# Mutating an antibody Fv against a DUF86 protein

The target is a DUF86 domain-containing protein from Synechococcales.

Target sequence: MQRNSSAYLNDILEAASAIQDATAGIDESTYSATRLIRSSVEREFIIIGEALKVIAQRDPQLFAAIPEGRQIIDFRNLLAHEYLKVSDRVVLGAIQTDLPVLVQLATS

Starting design: VH: EVQLVESGGGLVQPGGSLRLSCAASGFYFEYAVIHWVRQAPGKGLEWVASIRISDGDTSYADSVKGRFTISADTSKNTAYLQMNSLRAEDTAVYYCARGGFLEWLLRGSPAYWGQGTLVTVSS VL: DIQMTQSPSSLSASVGDRVTITCRASQSIDYYLAWYQQKPGKAPKLLIYSTILLQSGVPSRFSGSRSGTDFTLTISSLQPEDFATYYCQQSYDYPPTFGQGTKVEIK

Modelled complex:
């Protein structure tokens, strides 16, 4: 039995929800001071990137319908390699502004 | 497939007006940032204007403020650049480009460009 | 405005050469730096975004790096199709600004 693209889309939605829950109402100073929140957010972005990568490999037609899907996958690589260069302000901006857009794309 | 097709370029006299169109397809238009970038003959690239489709937020280069207006019609998946009070230095190929809808992660590094439309401002 | 100073303005190179193009930002721009390739009569093509990330379909001979506010595009082994003009672009703050361009010509 083959896992379908809906399972990976759901993984993206669950990871996004976890990020949003962990950072709800949090400002930059609290985010910067709270290692467990930062580590959890990074882990959840990695899960998002891996799910998109699997979709890209197994369902190219669906992946083609996700504009900038490759760039979202590649952000995982930037976080893993260049995390100290990505300021906490940028990560929070991405959570507050970009993550809802990704969620909407994944539900459509 | 992501596609951007510019139209509306042509020859116009100084002081004249012209409206450029950028017809878009293959992506969620309401979650995009559309840019106009121009290139004078033999010269480099110059950003002109941007619109974030979701909320209509616009930005303009100082060289065009007060003369150019960027707008969009989501029912037609089309962005527009209204160019008024045209000057000889506005002569250029005008490209529309789709910036990343991920405002913080990608922030304005457009991967998708139209073919360009030539605007010539000459008396 | 953030000024992007690109150098050299032009260079001549042979197929197989290692080519480097430099772009300096007038202030910190984090990782918000892109490299574009443009051939005559064509729209710019995104090569590299976020300083180091290769756009899909771009050959691995292209790479980007940063040291402070200095950004470098490297072509490890120049190919005939790489003769073009290259632009850097910052997107850290409005207005987005481009370097002046570097024309790479075949020798």
């Amino acid at each position: 039995m083959q896992r379908n693209s809906s399972a990976y889309l759901n993984d993206i939605l669950e990871a996004a929800s976890a990020i949003q829950d962990a950072t709800a109402g949090i400002d930059e100073s609290t985010y910067s001071a709270t290692r467990l929140i930062r580590s959890s957010v990074e882990r959840e972005f990695i899960i998002i990137g891996e799910a998109l990568k699997v979709i890209a490999q197994r369902d190219p037609q669906l992946f083609a319908a996700i504009p900038e899907g490759r760039q979202i996958i590649d952000f995982r690589n930037l976080l893993a390699h260049e995390y100290l260069k990505v300021s906490d302000r940028v990560v929070l901006g991405a959570i507050q502004t970009d993550l809802p857009v990704l969620v909407q794309l994944a539900t459509s | 497939e992501v596609q951007l097709v510019e139209s509306g370029g042509g020859l116009v006299q100084p002081g004249g007006s012209l409206r450029l169109s950028c017809a878009a397809s293959g992506f969620y238009f309401e979650y995009a940032v559309i840019h106009w970038v121009r290139q004078a003959p033999g010269k480099g690239l110059e950003w002109v204007a941007s619109i974030r489709i979701s909320d209509g937020d616009t930005s303009y280069a100082d060289s065009v403020k007060g003369r150019f207006t960027i707008s969009a019609d989501t029912s037609k998946n089309t962005a527009y650049l209204q160019m008024n009070s045209l000057r000889a230095e506005d002569t250029a190929v005008y490209y529309c480009a789709r910036g990343g809808f991920l405002e913080w992660l990608l922030r304005g590094s457009p991967a998708y460009w139209g073919q360009g439309t030539l605007v010539t401002v000459s008396s | 405005d953030i000024q992007m100073t690109q150098s050299p303005s032009s260079l001549s190179a042979s197929v197989g050469d290692r080519v480097t193009i430099t772009c300096r930002a007038s202030q910190s721009i984090d990782y918000y730096l892109a490299w574009y390739q443009q051939k005559p009569g064509k729209a710019p093509k995104l090569l590299i975004y976020s300083t180091i990330l290769l756009q899909s379909g771009v050959p691995s001979r292209f790479s980007g790096s940063r040291s402070g506010t200095d950004f470098t595009l490297t072509i490890s082994s120049l190919q005939p199709e790489d003769f073009a003009t290259y632009y850097c672009q910052q997107s850290y703050d409005y207005p987005p600004t481009f370097g002046q361009g570097t024309k790479v010509e075949i020798k």

All structures and binding outcomes here are computed predictions, not laboratory measurements.

## The light-chain loops and CDR-H1

The first variant changes VL Asp30 to Tyr and VL Tyr32 to Phe (each chain is numbered sequentially). Asp30 grazes target Ser87 and Val90, and Tyr32 rests on Val90. If we introduce both, we see much looser predicted binding. No reliable pose emerges to explain why, and the start remains the working design.

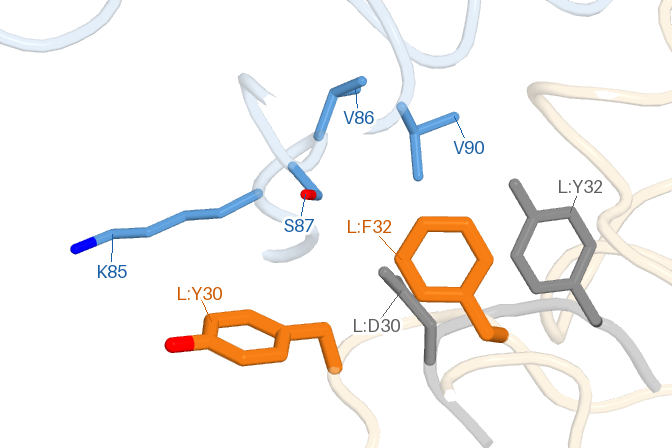
VL Asp30 to Tyr and Tyr32 to Phe, with old side chains gray, new ones orange, and target residues, including Ser87 and Val90, blue. Dashes in these pictures mark polar contacts in a single prediction; the text follows the consensus of the predictions, so the two can differ.

Next come VH Tyr31 to Asp and VL Tyr49 to Arg. Tyr31 touches target Val101 and hydrogen-bonds to Gln104, while Tyr49 touches target Gln71 and hydrogen-bonds to Asp74. The pair renders the binder far less potent in the prediction. The pose is uncertain, but charged groups may be poor substitutes for rings that both pack and bond.

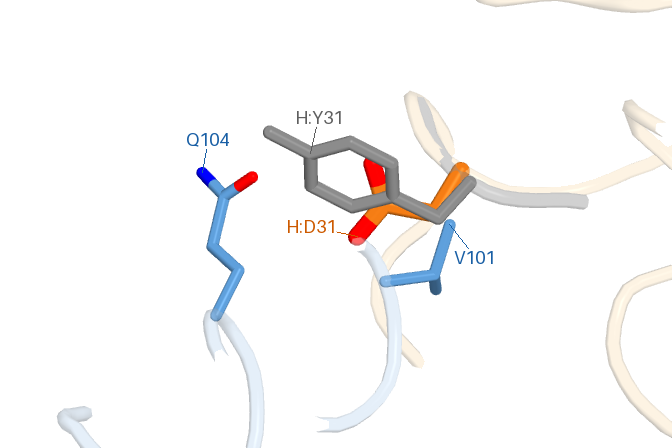
VH Tyr31 to Asp, overlaid on the earlier pose beside target Val101 and Gln104.

## CDR-H3 and its surroundings

VH Phe101 to Thr is paired with VH Leu106 to Pro. Phe101 lies against target Pro67, Glu68, Val101 and Leu105, and Leu106 against target Gln71. This variant, modelled against the target, shows a large loss in affinity. It finds no dependable placement; lost aromatic surface or a loop distorted by proline could be responsible.

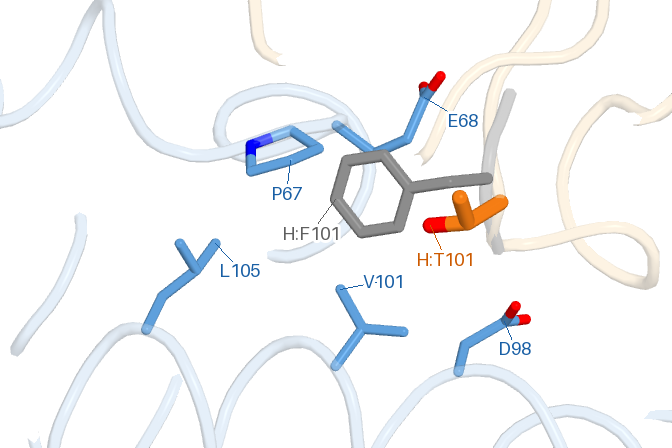
VH Phe101 to Thr, with target Pro67, Glu68, Val101 and Leu105.

Another variant combines VH Phe27 to Tyr with VL Tyr31 to Lys. Phe27 has no lasting target contact, whereas Tyr31 covers target Leu78, Val86 and Val90. Given these mutations, the model expects greatly diminished binding. No clear pose forms, though lysine plausibly suits that nonpolar patch poorly.

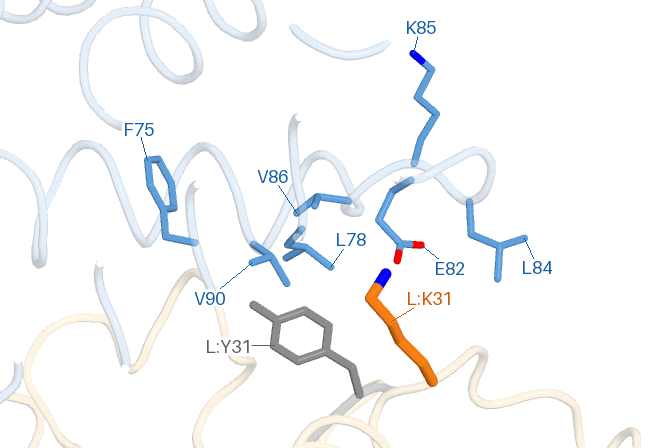
VL Tyr31 to Lys, with target Leu78, Val86 and Val90.

Now take VH Tyr28 to Ala with VH Leu105 to Thr. Tyr28 meets target Pro67 and Leu105; the binder's Leu105 meets target Phe75 and Ala94, and its backbone bonds to Asp98. Per the model, binding moves sharply downward from the working design. The geometry is unresolved, but both mutations remove hydrophobic surface, a likely cost.

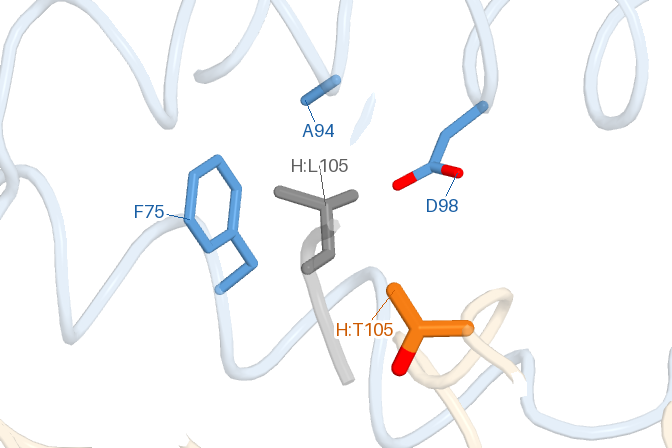
VH Leu105 to Thr, overlaid on the earlier pose beside target Phe75, Ala94 and Asp98.

VH Phe101 to Leu comes with VL Leu53 to Phe. Phe101 occupies the patch around target Pro67, and Leu53 touches target Asp74 and Leu78. With this pair, binding drops, per the model. Leu101 keeps target Pro67 and Glu68 but loses Val101, Leu105 and the backbone bond to Glu68. Phe53 keeps leucine's partners, so suspicion falls on VH position 101, although neighbouring contacts also shift.

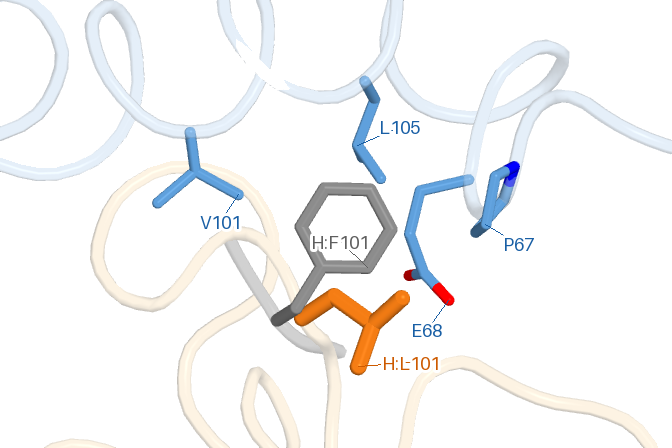
VH Phe101 to Leu, with target Pro67, Glu68, Val101 and Leu105.

Consider VH Arg98 to Glu with VL Tyr49 to Asp. Arg98 forms a salt bridge with target Glu68, and Tyr49 engages target Gln71 and Asp74. If we introduce these, predicted binding becomes far looser. No trustworthy pose remains, but each mutation would put an acid beside a target acid, suggesting repulsion.

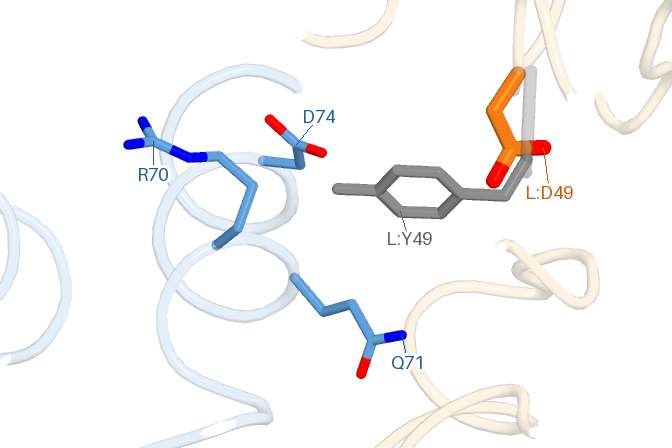
VL Tyr49 to Asp, with target Arg70, Gln71 and Asp74.

Still on the starting design, we meet VH Glu103 to Lys and VH Ala111 to Asp. Glu103 touches target Thr97 and bonds through its backbone to Asp98; Ala111 has no steady partner. The mutations render the binder more potent in the model, and this becomes the working design. Contacts at both positions are unchanged. Elsewhere, VL Asp30 gains a hydrogen bond to target Ser87, VH Tyr31 trades its bond to target Gln104 for contact with Pro67, and packing on target Leu105 recedes. Removing an acid near target Asp98 may help, but neither mutation is tested alone.

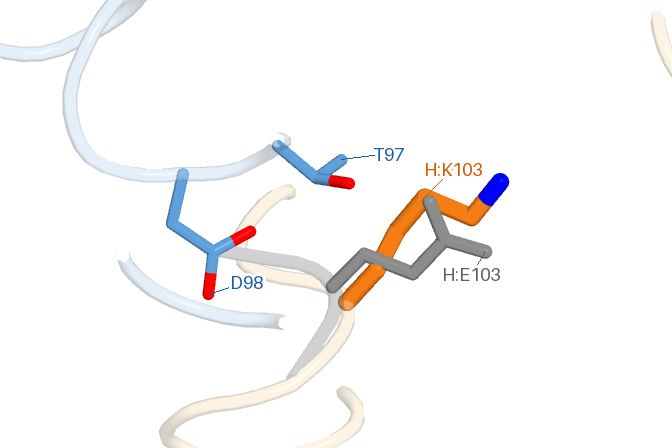
VH Glu103 to Lys, with target Thr97 and Asp98.

VH Leu105 to Ile is then joined by VL Leu53 to Phe. The VH leucine contacts target Phe75, Ala94 and Asp98, and the VL leucine target Asp74 and Leu78. Assessed against the target, this variant gains predicted affinity, and both mutations carry forward. Ile105 retains target Phe75, Ala94 and the backbone bond to Asp98, while Phe53 adds target Asn77 as some nearby VL contacts disappear. Either hydrophobic replacement may fit better.

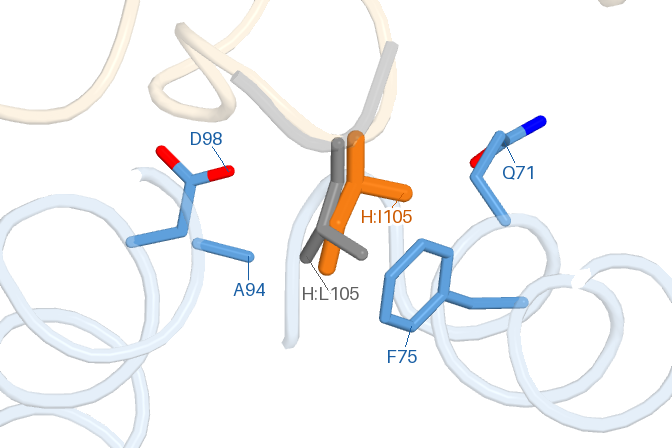
VH Leu105 to Ile, with target Phe75, Ala94 and Asp98.

## The CDR-H1 and CDR-L1 edges

VH Tyr28 to Ile replaces a ring now resting on target Ala65. Given this mutation, the model expects essentially unaltered binding, and tyrosine stays. Isoleucine touches target Pro67 instead, apparently an even exchange.

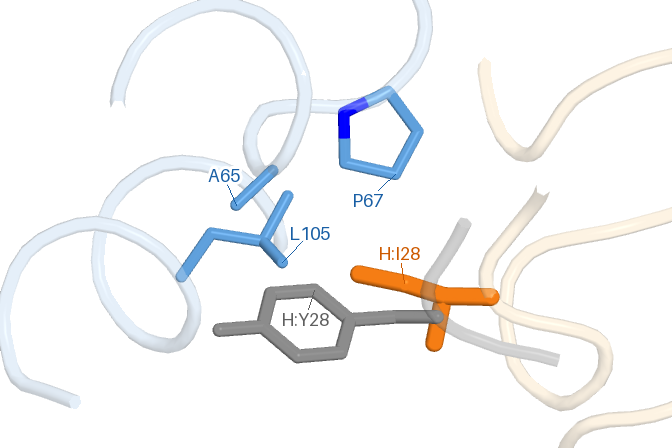
VH Tyr28 to Ile, with target Ala65, Pro67 and Leu105.

Next are VL Asp30 to Glu and VL Tyr32 to Phe. In the working design, Asp30 has no persistent contact and Tyr32 only brushes target Val90. Per the model, binding moves steeply downward. Neither new residue holds a steady contact, so the contacts leave this loss unexplained.

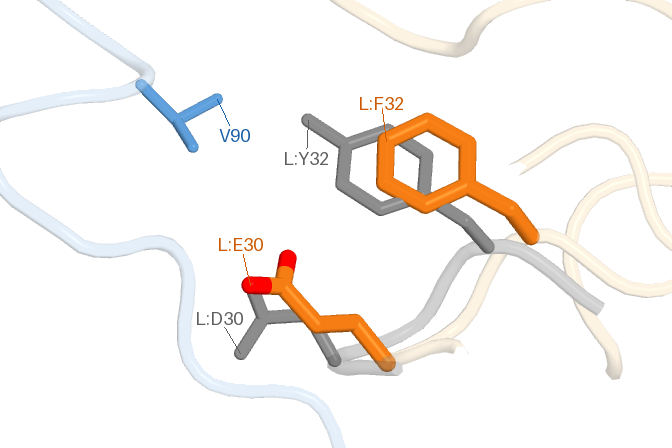
VL Asp30 to Glu and Tyr32 to Phe, with target Val90.

## CDR-H3 beside target Glu68

VH Phe101 to Ala changes the residue lying on target Pro67 and Val101. With this mutation alone, binding drops, per the model. Alanine preserves the backbone bond to target Glu68 but loses the packing, which suggests that the ring itself matters.

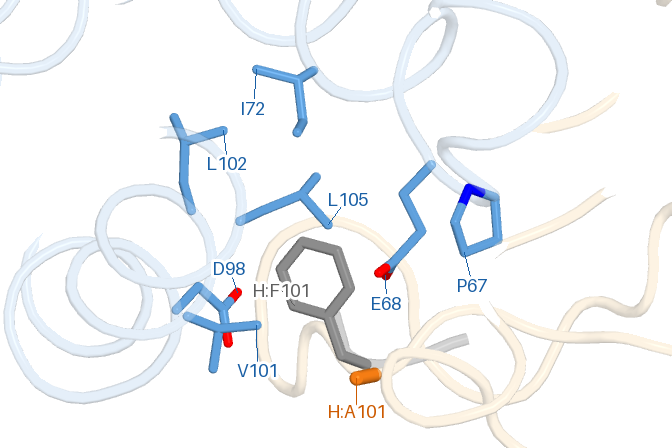
VH Phe101 to Ala, with target Pro67, Glu68 and Val101.

VH Leu102 to Met alters a residue nestled against target Glu68, Ile72 and Asp98. If we introduce it, we see looser predicted binding. Methionine keeps the latter two partners but loses both packing and a backbone bond to Glu68. Branched leucine may position the loop better than a flexible chain does.

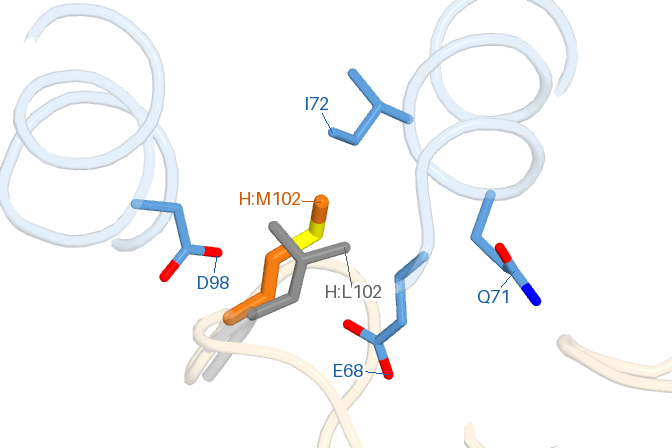
VH Leu102 to Met, with target Glu68, Ile72 and Asp98.

## CDR-L1 and the length of CDR-H3

VL Asp30 to Glu now appears alone, at a position without steady contact. It renders the binder more potent in the prediction and joins the working design. Glu30 hydrogen-bonds to target Ser87 and forms a salt bridge with Arg89, probably because its extra methylene extends its reach. The earlier pairing differs only by VL Tyr32 to Phe, which implicates the missing hydroxyl in that large loss.

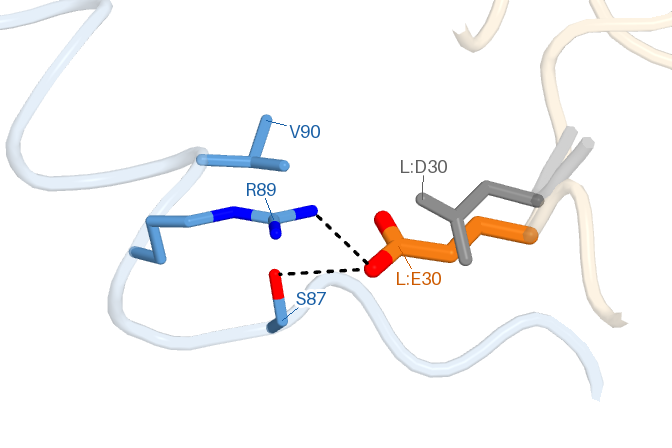
VL Asp30 to Glu, with target Ser87, Arg89 and Val90.

VH Ser109 to Leu also changes a residue with no stable target partner. Modelled against the target, the variant gains affinity and is kept. Leucine makes no steady contact either, and VH Asp111 now lies near the like-charged target Glu68. The contacts do not explain the gain; an effect on loop shape is possible.

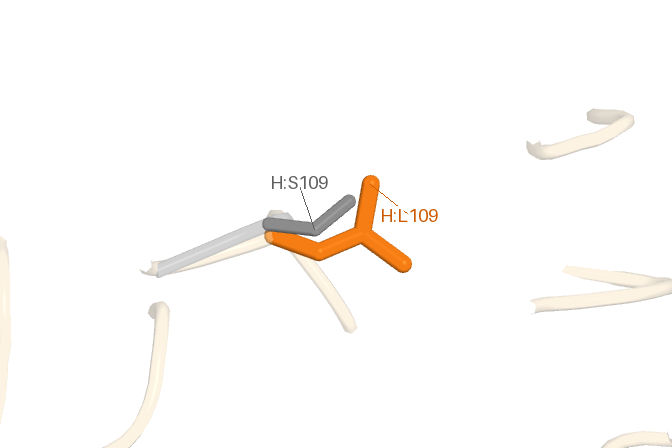
VH Ser109 to Leu, with no target residue near enough to draw.

VH Phe101 to Thr is combined with VH Trp104 to Tyr. Phe101 covers target Pro67, Val101 and Leu105, while Trp104 spans target Arg89, Val90, Gly93, Ala94 and Thr97. Given both mutations, the model expects diminished binding, and neither is kept. Thr101 adds a hydrogen bond to target Glu68 but gives up the packing, and Tyr104 no longer reaches target Arg89 or Val90. Lost surface at either site could account for the result.

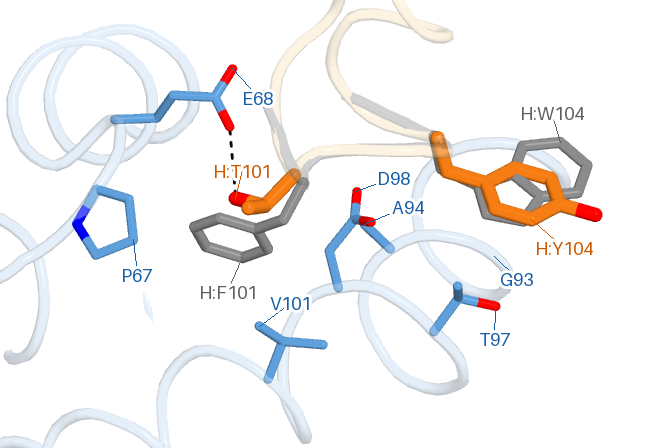
VH Phe101 to Thr and Trp104 to Tyr, with target Pro67, Glu68, Gly93, Ala94 and Thr97.

## The whole interface

The best design, predicted to bind far better than the start, carries VH Glu103 to Lys, Leu105 to Ile, Ser109 to Leu and Ala111 to Asp, plus VL Asp30 to Glu and Leu53 to Phe.

Final design: VH: EVQLVESGGGLVQPGGSLRLSCAASGFYFEYAVIHWVRQAPGKGLEWVASIRISDGDTSYADSVKGRFTISADTSKNTAYLQMNSLRAEDTAVYYCARGGFLKWILRGLPDYWGQGTLVTVSS VL: DIQMTQSPSSLSASVGDRVTITCRASQSIEYYLAWYQQKPGKAPKLLIYSTIFLQSGVPSRFSGSRSGTDFTLTISSLQPEDFATYYCQQSYDYPPTFGQGTKVEIK

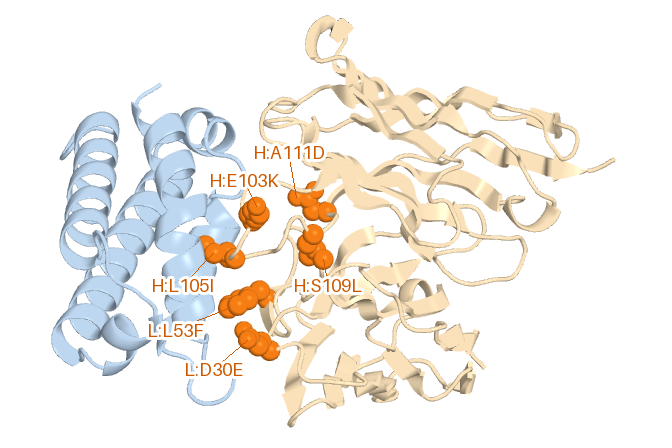
The final complex, with the target pale blue, the binder pale orange and the mutated side chains as orange spheres.

The predictions favor an interface centred on VH residues 101 to 105, whose backbone bonds to target Glu68 and Asp98. The preferred side chains are large aromatics at 101 and 104 and branched hydrophobics at 102 and 105. VH Lys103 with Asp111 is also favored, as is VH Leu109, while VH position 28 accepts tyrosine or isoleucine.

Around this core, the predictions favor keeping tyrosines at VH 31 and VL 31, 32 and 49, a hydrophobic residue at VL 53, and an acid at VL 30 long enough to reach target Arg89. They argue against shrinking VH Phe101, putting methionine at VH 102 or removing the hydroxyl of VL Tyr32. On the weaker evidence of paired mutations, they also disfavor charges in place of contacting tyrosines, acids facing target Glu68 or Asp74, and threonine or proline in the hydrophobic stretch of CDR-H3.